Student: The target is a bacterial glutathione peroxidase, with this sequence: MTIAEIDLLLIDGTQGALALTDSKVTLVVNVASQCGLTPQYEGLVRLHDTYLEKGLVVLGVPCNQFMAQEPGSHEEIATFCSNNYGVDFPMTEKIEVNGEGRHALYEALTPVADSEGHSGDIRWNFEKFLIGRDGAVIGRFSPTVEPGDEAIISAIEAALIA
The starting minibinder is: QYSIEEILERLREFAEKYPGDPLAQFLAMEFELLIKRYEENGDISFFYFFLANLLEKRDREEDPEALDELLRIVERFFDQYIRNQ

A model of the two together, with the target as the first chain:
Amino acid sequence: MTIAEIDLLLIDGTQGALALTDSKVTLVVNVASQCGLTPQYEGLVRLHDTYLEKGLVVLGVPCNQFMAQEPGSHEEIATFCSNNYGVDFPMTEKIEVNGEGRHALYEALTPVADSEGHSGDIRWNFEKFLIGRDGAVIGRFSPTVEPGDEAIISAIEAALIA
Amino acid sequence: QYSIEEILERLREFAEKYPGDPLAQFLAMEFELLIKRYEENGDISFFYFFLANLLEKRDREEDPEALDELLRIVERFFDQYIRNQ
Repeated sequence: MTIAEIDLLLIDGTQGALALTDSKVTLVVNVASQCGLTPQYEGLVRLHDTYLEKGLVVLGVPCNQFMAQEPGSHEEIATFCSNNYGVDFPMTEKIEVNGEGRHALYEALTPVADSEGHSGDIRWNFEKFLIGRDGAVIGRFSPTVEPGDEAIISAIEAALIA
Repeated sequence: QYSIEEILERLREFAEKYPGDPLAQFLAMEFELLIKRYEENGDISFFYFFLANLLEKRDREEDPEALDELLRIVERFFDQYIRNQ
């Protein structure tokens, strides 16, 4: 089973959030509306806009597991993102990224280590994974690595060329 | 009566006291970030979310000692720089 074949709803309840990633370079980010890192949405929108025509998908994954910083309904989350940050990339339904209820997407992602050697559980809101066009998980970036960081930009550009 | 640098130092000391606790580490990092934005441009957008979420987590915690210690630092900053505006 590839990542694109894993079942996950879009935030509006339609199927196939991960089917959107098929043959794309995908940046998957677990997100929250009430986090000190929430302004990273600005950089995520810029990545989406800059690289969309080249085959990048940014995929936002709402999760309430870190200090309950995403308590809202799907409708409230979607409205917040659109109104405050102009988010125009796909958002999924709210899921768990750690623990016994961890979604299959994060079962697939979390074995990969970042450049500092961290693998396993998601650390906080705004942890990032890069998935290549072939569905391979090719990068992991800690919550504090900004979307505009050279490490992320270089990884995206390399993946898009591959 | 604490300067922002003194509050930041207390926050670093808090983080050092709980080095194996990811919750303590990321909460300290978040609050430090909020303080730095406040210094740079007066941005207070997320301070009340942070406080509300910290209070809610503290109320649910079986052993809230670390969160109570962090809350004392946070409340001092609020009293001195946010609420007394």

Tutor: All the structures and outcomes we discuss are computed predictions, not laboratory measurements.

Student: What happens when the binder takes P22T, F26Y, E30D and L34F?

Tutor: That mutant outperforms the starting design in silico and becomes the incumbent. All four sit in helix 2. Thr22 gains contact with target Arg123, and Phe34 lies against target Cys35 and Gly36, where leucine only grazed Gly36. Tyr26 keeps phenylalanine's partners, target Arg123, Trp124 and Pro143. The shorter Asp30 loses a hydrogen bond to target Trp124 but keeps those to Gln69 and the Gly36 backbone. The added packing may help, though no single mutation can be credited.

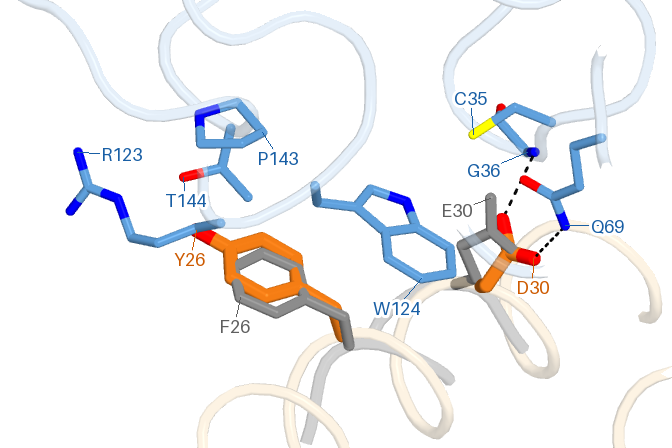
E30D and F26Y near target Gly36, Gln69, Arg123 and Trp124, with old side chains gray, new ones orange and target residues blue. In every panel, a dashed line is a polar contact in that particular model; the description keeps to bonds found in a majority of the models.

Student: What about L23F, L27V and E40R on that incumbent?

Tutor: In silico, the mutant outperforms it, so all three carry forward. Leu23 had been left skimming target Trp124, whereas Phe23 packs against both Trp124 and Met67, plausibly because a broad ring suits these greasy side chains. Val27 keeps leucine's contacts with the same pair. Position 40 has no lasting target contact either way.

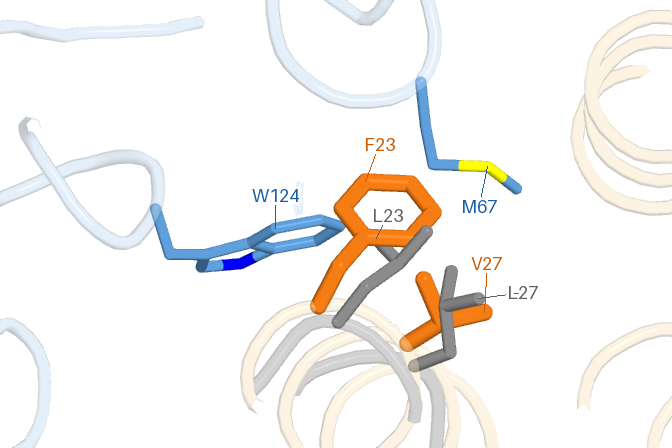
L27V and L23F beside target Met67 and Trp124.

Student: And F23V, Y26R, L33R and F49L?

Tutor: They underperform badly in silico. No reliable binding pose emerges, so I can only infer why. Both rings against target Trp124 disappear, Arg26 could bring positive charge near target Arg123, and Arg33 replaces a leucine that rested on target Gly36 and Leu37.

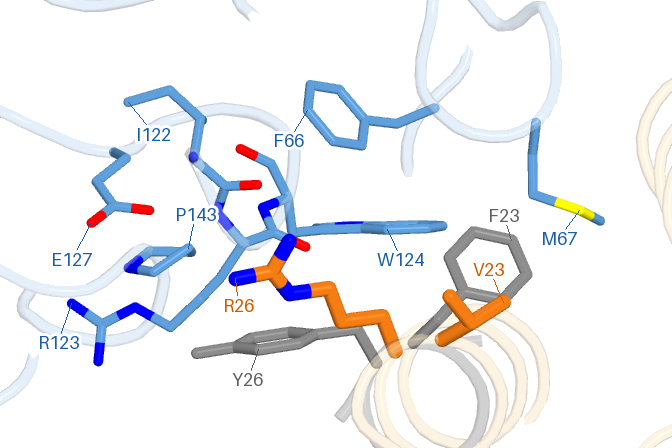
Y26R and F23V, overlaid on the incumbent's pose, near target Met67, Arg123 and Trp124.

Student: How do F23W, R37A, F50L and L54Q fare?

Tutor: The incumbent outperforms them by a wide margin in silico. Trp23 loses phenylalanine's hold on target Met67 and Trp124, and Ala37 cannot make arginine's hydrogen bond to the target Gly36 backbone. In helix 3, Leu50 and Gln54 only brush Met67, where their predecessors packed. A new salt bridge from binder Asp21 to target Arg123 apparently cannot compensate.

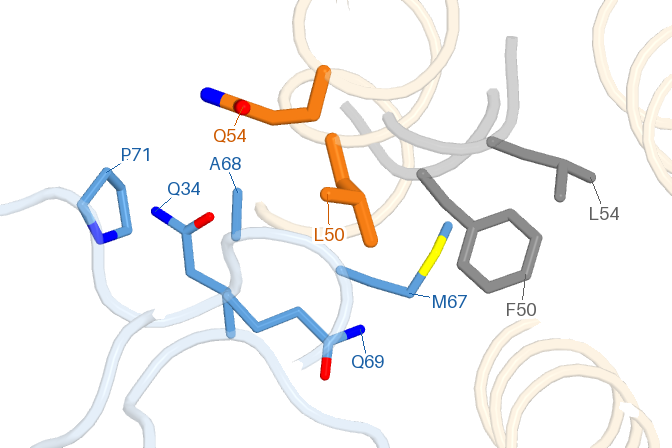
F50L and L54Q near target Met67, Ala68 and Gln69.

Student: Suppose we make Y26L, F46A and F49I.

Tutor: That combination underperforms in silico. Leu26 still meets target Arg123 and Trp124 but no longer reaches Pro143. The two helix 3 phenylalanines covered target Gln34; now Ala46 loses contact and Ile49 hardly reaches it. The combined loss of covered surface is a likely cost.

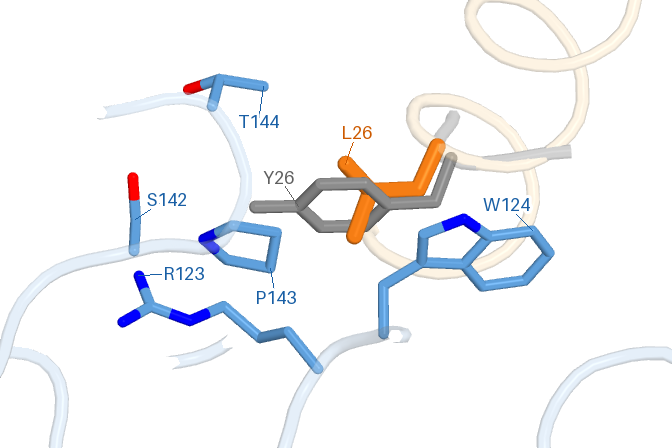
Y26L beside target Arg123, Trp124 and Pro143.

Student: What do M29Y, N53S and L54Y do?

Tutor: In silico they underperform heavily. Tyr29 rests on target Thr144, whereas methionine rested on the hydrophobic Leu37. Ser53 keeps the hydrogen bond to the target Met67 backbone, and Tyr54 still packs against that residue. Such modest contact changes leave the size of the drop unexplained.

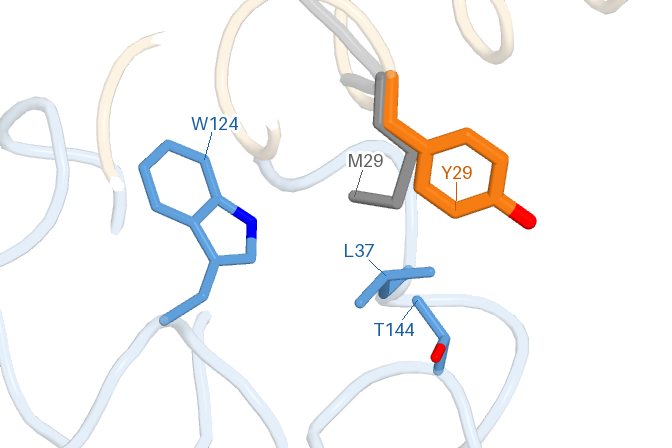
M29Y near target Leu37, Trp124 and Thr144.

Student: How about Y26F, D30E, L33F and N53K?

Tutor: This mutant sharply underperforms in silico. Phe26 keeps tyrosine's contacts, but Glu30 trades the hydrogen bond to target Gln69 for one to Trp124, and Phe33 loses target Leu37. Lys53 drops asparagine's bond to the target Met67 backbone. Binder Val27 also loses its packing, so the larger side chains may unsettle the fit.

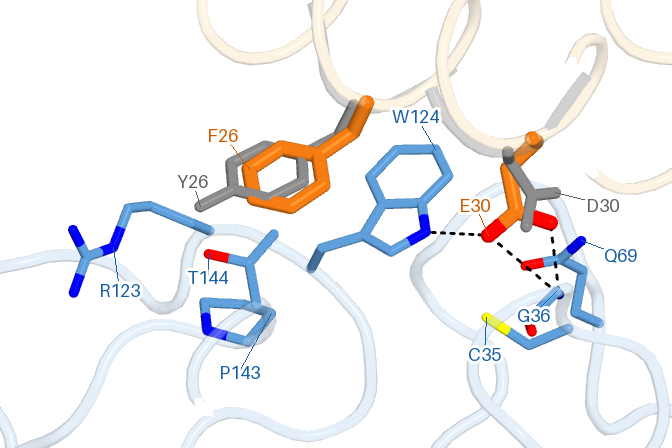
D30E and Y26F near target Gly36, Gln69, Arg123 and Trp124.

Student: And Y26L, D30L, F46Y and N53L?

Tutor: They underperform severely in silico, with no trustworthy pose. Leucine side chains cannot form the hydrogen bonds that Asp30 and Asn53 made to target Gly36, Gln69 and Met67. Losing both polar anchors is a plausible cause.

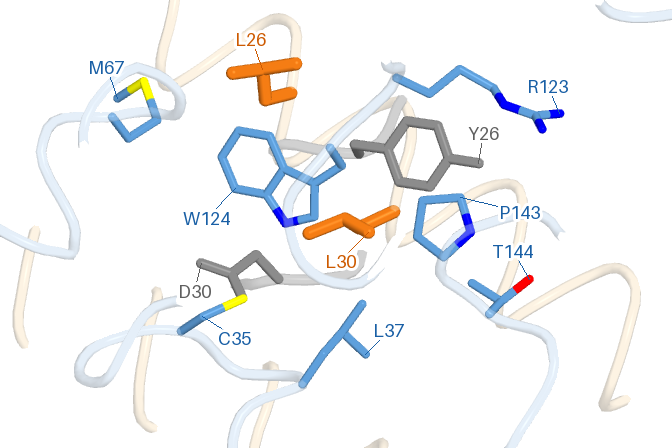
Y26L and D30L near target Leu37, Met67, Arg123 and Trp124.

Student: What comes of F23Y, F46Y, F49M and L54R?

Tutor: The mutant underperforms by a long way in silico. Tyr23 keeps its packing and adds a hydrogen bond to the target Met67 backbone, while Tyr46 and Met49 still meet target Gln34. However, charged Arg54 scarcely contacts Met67, and binder Phe50 loses it too. Extra hydrogen bonding may not repay that lost hydrophobic cover.

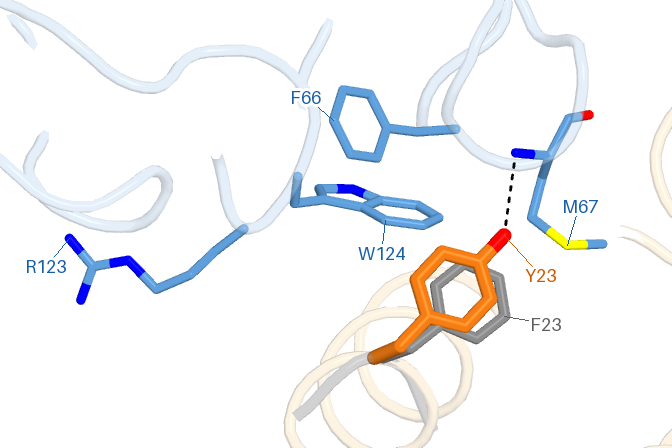
F23Y beside target Met67 and Trp124.

Student: Where do L33I, R37Y and F50Y leave us?

Tutor: With a mutant that underperforms greatly in silico. Ile33 keeps target Gly36 but loses Leu37. Tyr37 makes no stable contact in place of arginine's backbone hydrogen bond, and binder Thr22 leaves target Arg123. Tyr50 still packs on target Met67. These losses may add up, but I cannot apportion them.

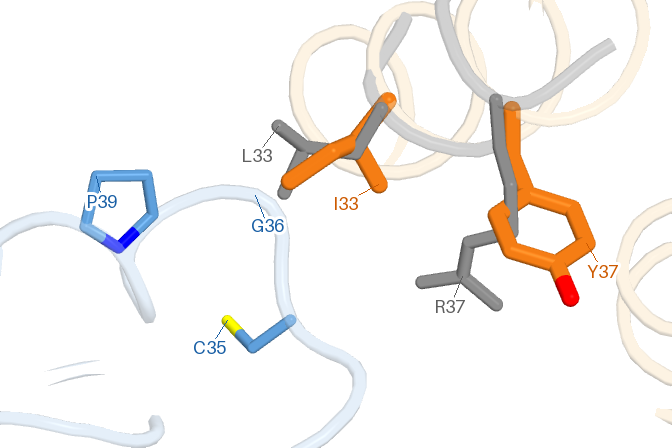
L33I and R37Y near target Cys35, Gly36 and Pro39, with the incumbent overlaid on the new pose.

Student: What if R37Y and F50Y come with F34Y and F46Y?

Tutor: In silico, that mutant underperforms the incumbent. Tyr34 adds hydrogen bonds to the backbone of target Gln34 and Cys35, Tyr37 bonds to target Gly36 this time, and Tyr46 and Tyr50 keep their packing. The contacts do not explain the result, although burying hydroxyls generally carries a cost in lost hydration.

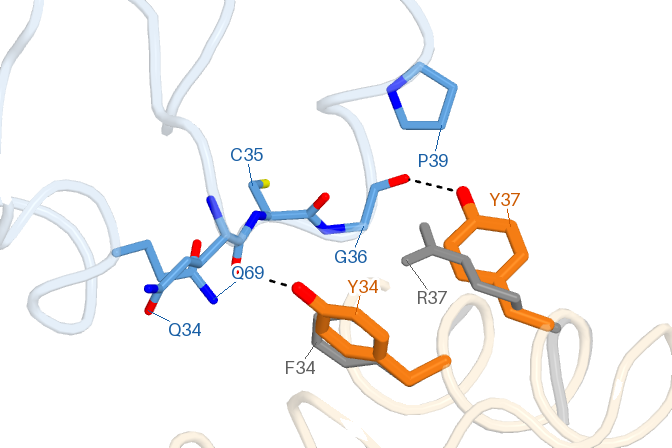
F34Y and R37Y near target Gln34, Cys35 and Gly36.

Student: And Y26I, L33S and R37Y?

Tutor: These underperform drastically in silico, and the binder cannot be placed with confidence. The ring spanning target Arg123, Trp124 and Pro143 is gone, and small, polar serine offers little to target Leu37. Helix 2 may retain too little packing surface.

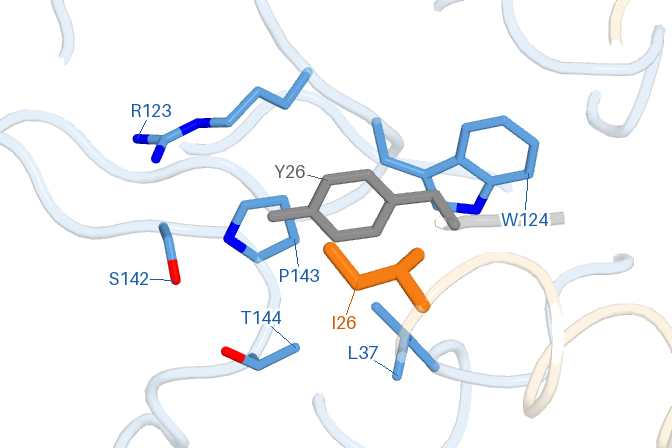
Y26I near target Arg123, Trp124 and Pro143.

Student: How does the binder respond to D30L, L33S, F46T and F50Y?

Tutor: It underperforms steeply in silico and docks differently. Leu30 lies against target Gly36 and Leu37 without aspartate's hydrogen bonds, and Ser33 moves to target Thr144. Thr46 loses target Gln34, while Tyr50 shifts from target Met67 to Gly36. This fits the idea that Asp30 helps position the helix.

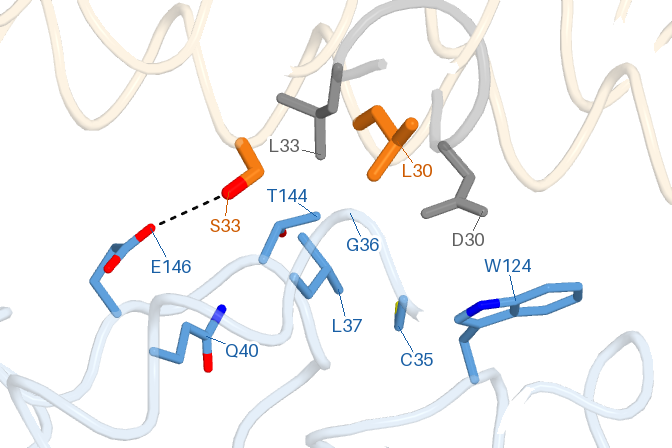
D30L and L33S near target Gly36, Leu37 and Thr144.

Student: What about F23Y, V27L, F34H and L54F?

Tutor: In silico, the incumbent far outperforms this mutant. Leu27 preserves valine's contacts, but Tyr23 loses target Met67 and Phe54 only grazes it. The smaller, more polar His34 just skims target Cys35 and Gly36. Packing thins at two patches, which probably matters.

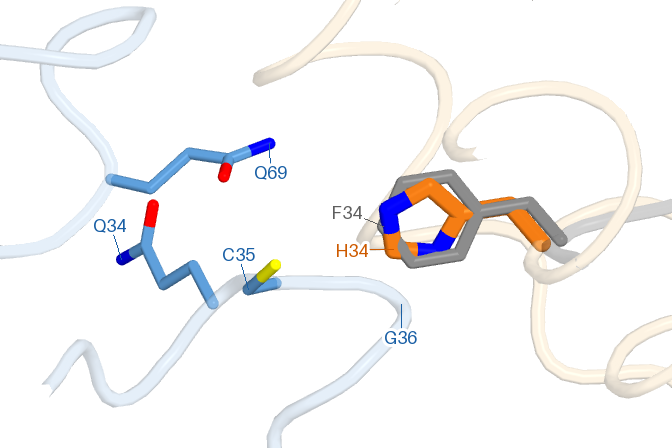
F34H near target Gln34, Cys35, Gly36 and Gln69.

Student: And Y26L, D30N, F34Y and F46W?

Tutor: They underperform by a large margin in silico, giving no dependable pose. Asparagine is about aspartate's size but turns an acceptor oxygen into a donor group, which could disturb the bonds to target Gly36 and Gln69. With three rings also altered, that remains a guess.

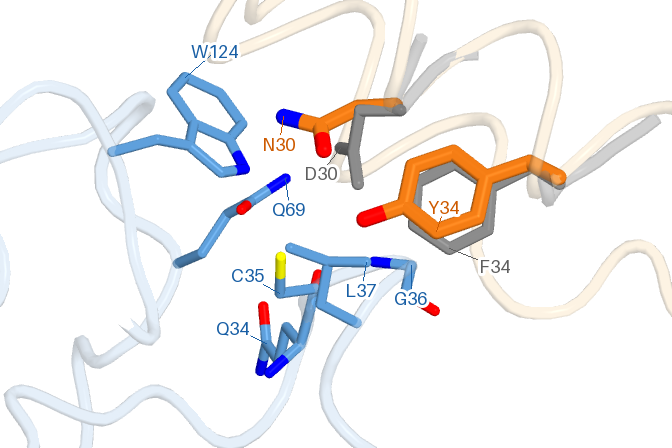
D30N and F34Y, overlaid on the incumbent's pose, near target Cys35, Gly36, Gln69 and Trp124.

Student: What happens with Y26L, F34K, R37L and F49Y?

Tutor: The result underperforms in silico. Leu26 again misses target Pro143. Lys34 exchanges ring packing for a hydrogen bond to the target Gln34 backbone, and binder Leu37 swaps the bond to target Gly36 for contact with Pro39. Tyr49 loses steady contact. The new interactions seem not to replace the old.

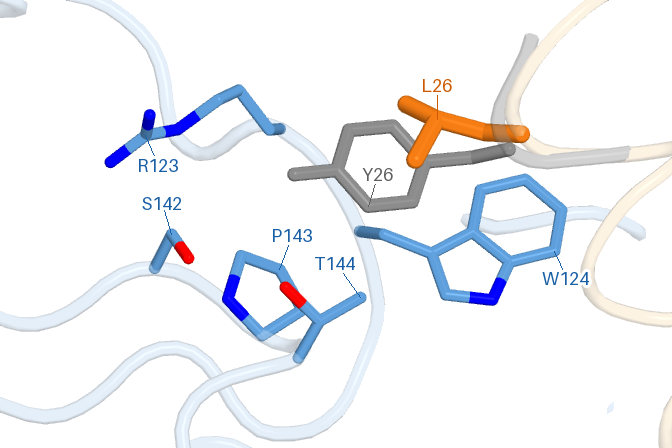
Y26L near target Arg123, Trp124 and Pro143.

Student: How do L33I, Y48R, F49T and K57E compare?

Tutor: This mutant outperforms the incumbent in silico and replaces it. Ile33 keeps target Gly36 but loses Leu37, and Thr49 only brushes target Gln34, where phenylalanine packed on Gln34 and Ala68. Position 48 stays without steady contact, and Glu57 gains just a light touch on target Gln65 and Met67. The contacts do not account for the gain. They do show that Phe49 is dispensable here, and that L33I, earlier part of a losing mutant, can be tolerated.

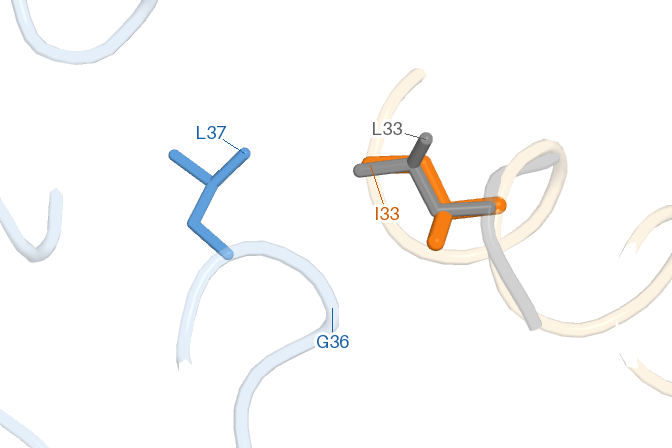
L33I beside target Gly36 and Leu37.

Student: Which design is best overall?

Tutor: That one. It keeps the mutations of the first two mutants, far outperforms the starting design in silico, and has a confidently predicted interface. Its sequence is: QYSIEEILERLREFAEKYPGDTFAQYVAMDFEIFIKRYERNGDISFFRTFLANLLEERDREEDPEALDELLRIVERFFDQYIRNQ

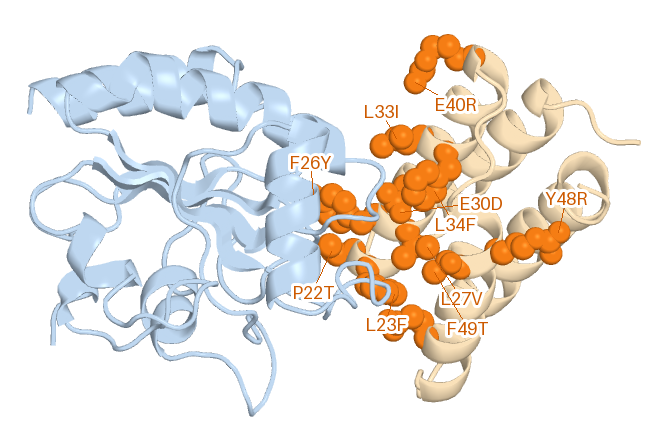
The final complex, with the target pale blue, the binder pale orange and side chains that differ from the start as orange spheres.

Student: So what does this target want from a binder?

Tutor: The predictions favor hydrophobic packing with a few well-placed hydrogen bonds, though mutations always came in groups, so each preference is an inference. Target Met67 and Trp124 are best served by Phe23 and a compact Val27, with Phe50 and Leu54 also covering Met67. An aromatic ring at 26 spans target Arg123, Trp124 and Pro143, and Thr22 adds contact with Arg123. Along the target loop at Gln34 to Gly36 and the adjoining Leu37, the predictions favor nonpolar Met29, Ile33 or Leu33, Phe34 and Phe46.

The favored polar anchors are a short acid, Asp30, bonding to target Gly36 and Gln69, Arg37 to the Gly36 backbone, and Asn53 to the Met67 backbone. The predictions argue against replacing those anchors, giving up the rings at 23 and 26, or putting polar or bulkier residues at 54. They also discourage swapping interface phenylalanines at 23, 34, 46 and 50 for tyrosine merely to gain hydrogen bonds.